An exposed strand edge poses a particular chemical problem: its backbone needs hydrogen-bond partners, while the side chains around it need a matching surface. On the medium/long-chain acyl-CoA thioesterase YigI from Pseudomonadota, such an edge lies beside a helix and a largely nonpolar loop, with charged residues close by. The binder here is an 88-residue minibinder. All structures and binding outcomes below come from computation, not measurement.

Target sequence: MSKPASLPLAFEPEFIAGLRQIFEEKIPFNHLLGLKITRLEPAAVAARIDMRPDLVGHFAYNRLHGGVISAGLDAMGGLAVMAAIGAKHMDEAPMDRLHRFAKLGTIDLRIDYLRPGIGSHFELRAEVLRLGSRVATTRMEFLGPQGELMSAGAAAYIVS

Starting binder: DDDDYVYVYFSFELEDRDDGSELIVRWRQRFSREEIGDAPADAQARKYARAFVKAGYDVRASYMLSDDPNAPFDEERAREVDLADVLQ

In the starting model, binder strand 2 pairs with the backbone of target T38 and L40. Binder helix 2 lies against target L7 and L9 in the loop and P13 and I16 in the helix. Every replacement is made in the binder, and each trial is compared with the baseline, the best design so far.

Problem 1. What does S21N, on strand 2, do?

Solution. The modelled interaction gets weaker, so S21 stays. The serine hydrogen-bonds to target R20, whereas asparagine only grazes target R20 and K36. The larger side chain may fit this spot less well.

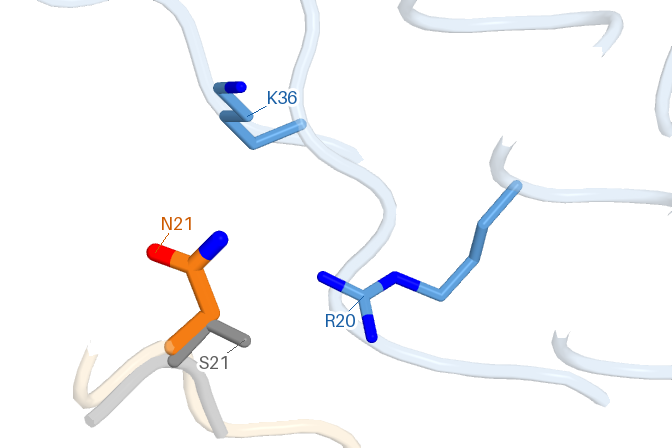
S21N near target R20 and K36, with the old side chain gray, the new one orange and target residues blue. Each close-up shows one of several predicted models, with close polar atoms joined by dashes; the text goes by what most predictions agree on, which may be fewer bonds.

Problem 2. How does L14F, on strand 1, fare?

Solution. It ranks far worse and is dropped. Either side chain only brushes target I16, but with phenylalanine the binder shifts and its R26 loses a salt bridge to target E41. The ring may disturb the binder's own packing.

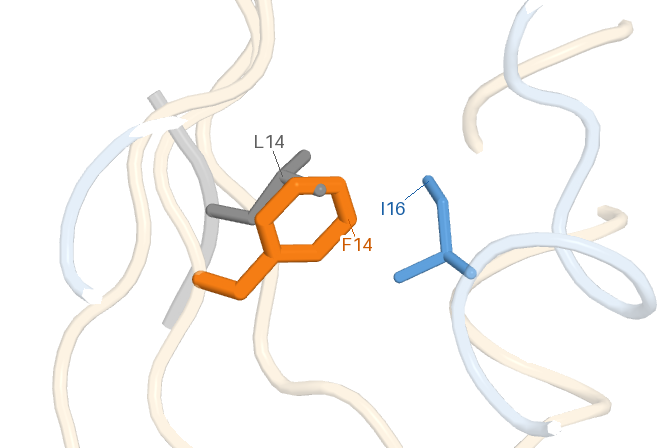
L14F beside target I16.

Problem 3. What about L14S at the same position?

Solution. This replacement is predicted to diminish binding greatly, and L14 remains. The variant cannot be placed reliably on the target. Since leucine hardly meets target I16, both trials suggest a structural role that neither an aromatic ring nor a small polar group fills.

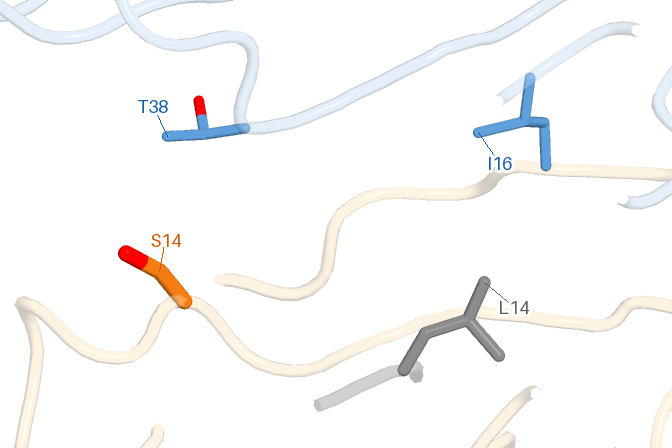
L14S laid onto the earlier design's pose, with target I16 and T38.

Problem 4. What follows from Y48Q, in helix 2?

Solution. The variant is predicted to bind more tightly and becomes the baseline. Tyrosine rests against target L9; glutamine instead meets target A10 and hydrogen-bonds to the backbone of target F11. Binder W27 gains contact with target A87 and M90, while binder V25 leaves target F11, and the salt bridges from binder D16 and R26 to target R20 and E41 disappear. A slimmer residue may let the target loop settle more comfortably, outweighing those losses.

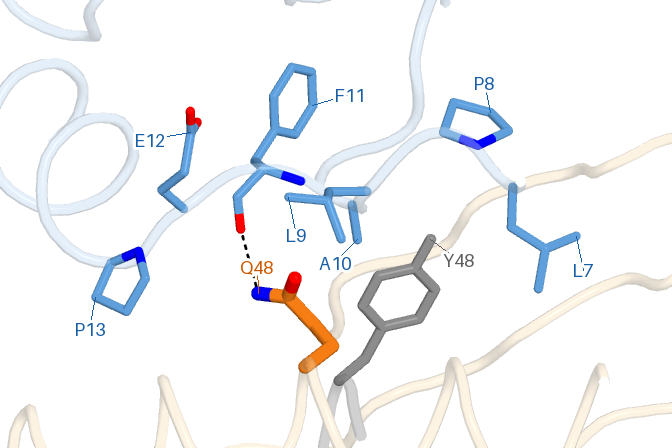
Y48Q alongside target L7 through P13.

Problem 5. What happens with F52Y in helix 2 and A78S in a loop?

Solution. The modelled interaction gets stronger, and both replacements carry forward. Tyrosine preserves the ring's contacts with target P13 and I16 and adds a hydrogen bond to the target F11 backbone. Binder F12 and Q48 now reach target L9, and binder V25 regains target F11. Position 78 has no lasting target contact in either form, so the tyrosine hydroxyl is the likelier cause, though the trial does not isolate it.

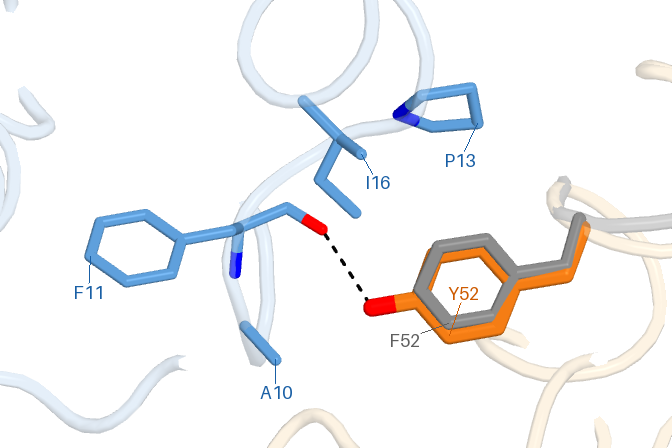
F52Y with target A10, F11, P13 and I16.

Problem 6. How do E15V on strand 1 and W27A on strand 2 affect the design?

Solution. Together they are predicted to boost binding, and both enter the baseline. Tryptophan hydrogen-bonds to the target L9 backbone and touches target L9, A10, F11, P42, A87 and M90; alanine retains only A10. Binder Q44 also loses target L9, and binder Q48 loses its hydrogen bond to target F11. Position 15 makes no steady contact before or after. These contacts do not explain the gain, and neither replacement can be credited alone.

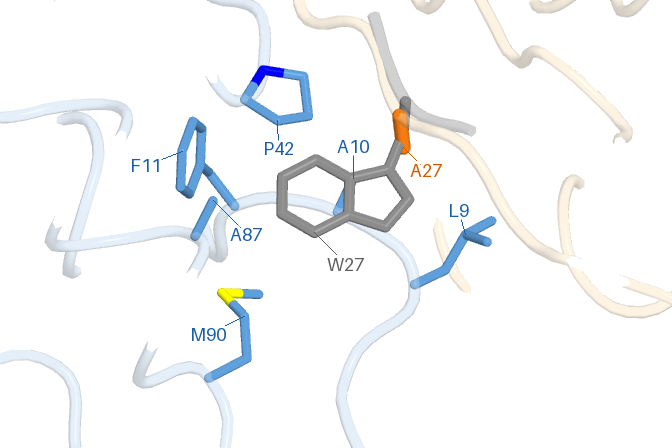
W27A among target L9, A10, F11, P42, A87 and M90.

Problem 7. What is the effect of Y57H, on strand 3?

Solution. The ranking is about the same, so Y57 stays. In this baseline tyrosine only skims target I16 and R20, and histidine has no persistent contact. Binder V25 gains target I16 while binder S21 loses its hydrogen bond to target R20. Position 57 appears peripheral.

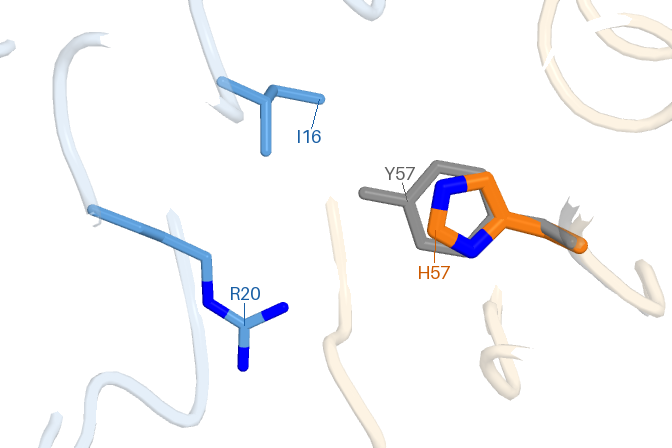
Y57H near target I16 and R20.

Problem 8. How does F10Q on strand 1, combined with A27K on strand 2, compare?

Solution. The pair is computed to be highly unfavorable and is discarded. Lysine keeps alanine's contact with target A10, adds target L9 and hydrogen-bonds to the backbone of target L7, P8 and L9. However, glutamine gives up phenylalanine's contact with target L9, and binder F12 and Q29 lose that leucine too. The new hydrogen bonds may not repay the lost nonpolar packing, although either replacement could be responsible.

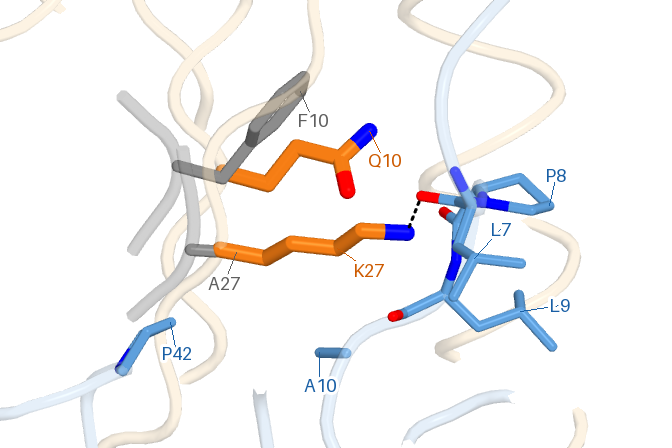
A27K and F10Q with target L7, P8, L9, A10 and P42.

Problem 9. What does L23Y, on strand 2, bring?

Solution. The variant is predicted to bind far more weakly, and L23 is kept. Leucine lies along target I37, T38, R39 and L40. Tyrosine instead meets target P13, with the binder in a different orientation. The longer, rigid side chain probably cannot fit beside the paired strands.

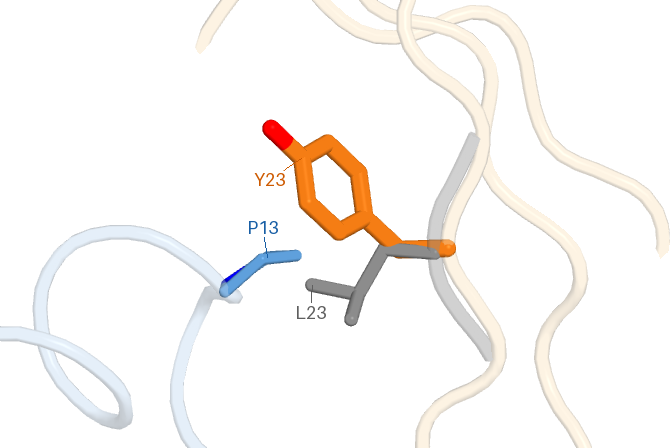
L23Y near target P13, with the old binder laid onto the new pose.

Problem 10. What results from F12H on strand 1 plus R26K on strand 2?

Solution. The design ranks far worse, and the baseline stands. Binder F12 had covered target L9 and A10. Binder R26, despite the nearby positive charge of target R39, had paired with the target L40 backbone and formed a salt bridge to target E41. The variant yields no trustworthy bound arrangement. A more polar ring or a shorter cation could each matter, but their effects cannot be separated.

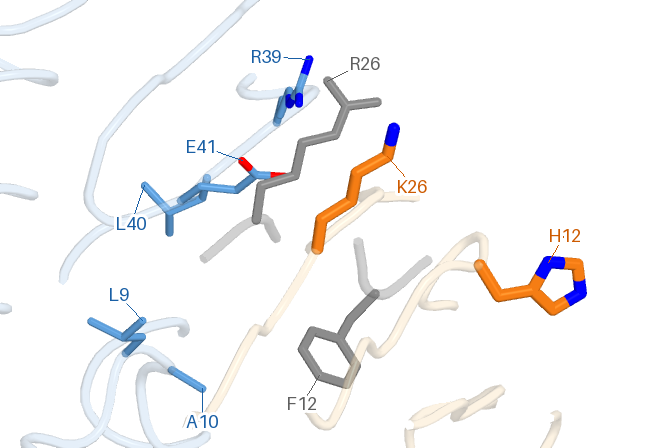
R26K and F12H with target L9, A10, R39, L40 and E41.

Problem 11. How does S21A, on strand 2, turn out?

Solution. Predicted binding is essentially unchanged, and S21 remains. Alanine loses the hydrogen bond to target R20, but binder D16 and D19 form salt bridges with that arginine, perhaps compensating. Taken with S21N, this suggests that small size matters more here than the hydroxyl.

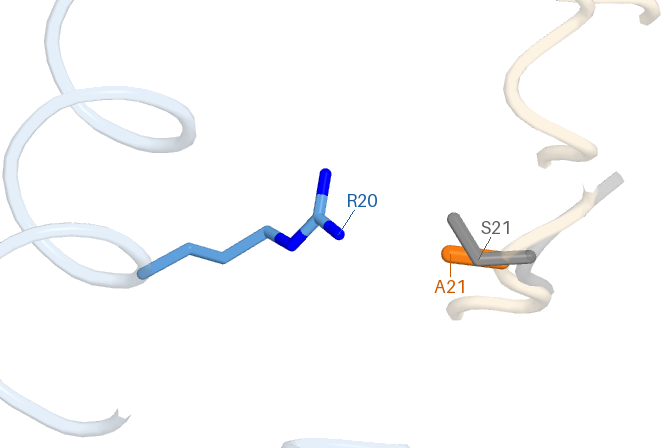
S21A beside target R20.

Problem 12. What happens when I24L on strand 2 accompanies Q48G in helix 2?

Solution. The modelled interaction gets much weaker, so neither is kept. Leucine preserves isoleucine's backbone hydrogen bonds to target T38 and L40 and its contact with target R39, while binder R26 is no longer close to that like charge. Glycine loses target A10 and scarcely reaches target L9. Such modest changes hardly explain the drop. Glycine may destabilize the helix, and leucine generally favors strands less than isoleucine does.

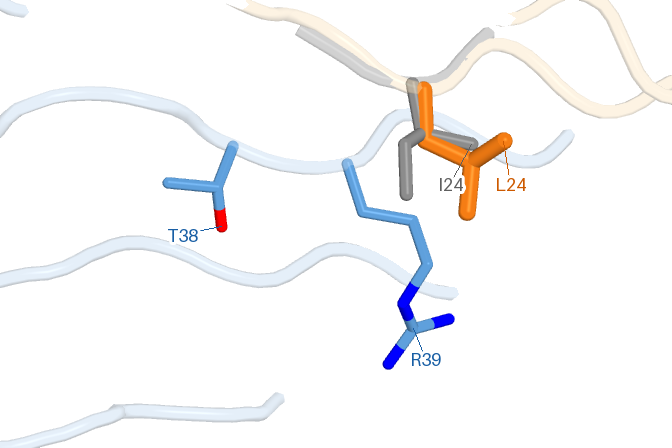
I24L next to target T38 and R39.

Problem 13. How do A27P on strand 2 and Y52S in helix 2 perform?

Solution. They are predicted to diminish binding sharply and are set aside. Proline trades target A10 for L9 and F11. Serine loses tyrosine's hydrogen bond to target F11 and its packing against target P13 and I16. The binder shifts: its F12 leaves the target loop and its S21 releases target R20, while its D4 and Y5 meet target P4 and its L23 meets target R20. Both the missing ring and proline's tendency to distort strands are plausible causes.

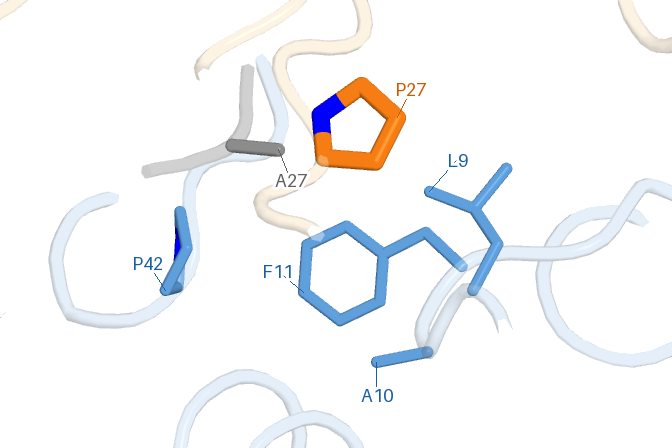
A27P with target L9, A10, F11 and P42.

Problem 14. What does E22V, on strand 2, do?

Solution. It is computed to be roughly neutral, and E22 stays. Both side chains make only glancing contact with target I37 and T38, so this charge seems to contribute little.

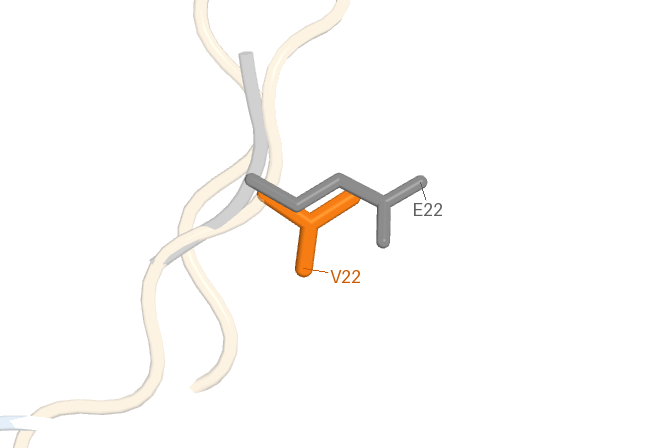
E22V, with no target residue close enough to be drawn.

Problem 15. What follows from D1N at the amino terminus and D58T on strand 3?

Solution. The modelled interaction holds about level, and the baseline is unchanged. Neither position engages the target steadily before or after, which probably explains why removing these charges is tolerated.

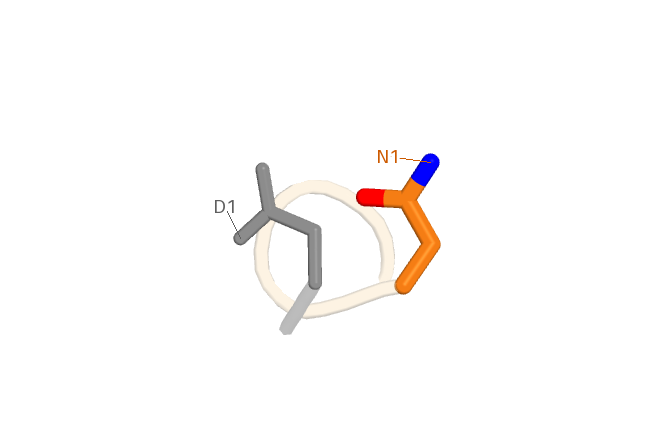
D1N, with no target residue near enough to show.

Problem 16. How do Q44A and Q48A, both in helix 2, fare?

Solution. The pair ranks about the same and is not adopted. Position 44 only brushes target L9 either way. Alanine at 48 gives up target A10 and grazes L9, while binder A27 gains contact with target L9. Glutamine thus appears dispensable in this baseline, and the earlier benefit of Y48Q may owe more to removing tyrosine.

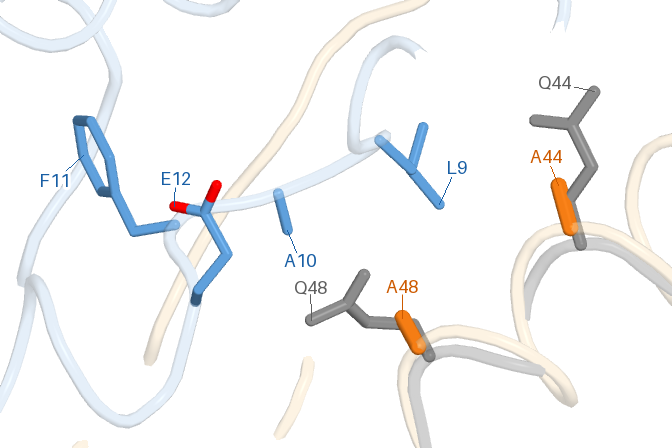
Q48A and Q44A beside target L9, A10, F11 and E12.

The best design overall comes from trial 6 and carries E15V, W27A, Y48Q, F52Y and A78S. It ranks far better than the start, and its interface is predicted with confidence.

Final binder: DDDDYVYVYFSFELVDRDDGSELIVRARQRFSREEIGDAPADAQARKQARAYVKAGYDVRASYMLSDDPNAPFDEERSREVDLADVLQ

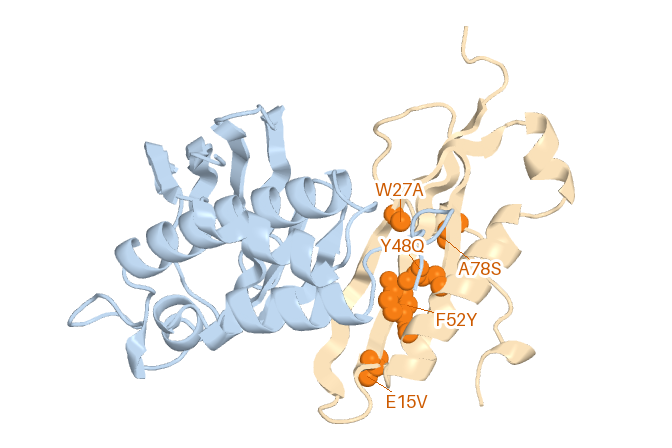
The whole final complex, with the target pale blue, the binder pale orange and side chains that differ from the start as orange spheres.

The predictions favor a binder that extends the target's strand edge, pairing the backbone of binder I24 and R26 with target T38 and L40. Alongside, leucine at binder position 23 fits the target strand, and arginine at 26 meets target E41. Binder F10 and F12 give target L9 a nonpolar cover, while binder V25 touches target F11. In helix 2, binder A51, Y52 and A55 gather around target P13, with the tyrosine also reaching target I16 and the F11 backbone.

The better-ranked designs keep a small residue at binder position 21, leucine at 14, alanine at 27, and glutamine or alanine at 48. Single replacements argue against aromatic rings at 14, 23 and 48, serine at 14 and asparagine at 21. Paired replacements warn, less certainly, against polar substitutes for F10 and F12, lysine or proline at 27, glycine at 48 and serine at 52. The charges at binder positions 1, 22 and 58 appear to matter little to predicted binding.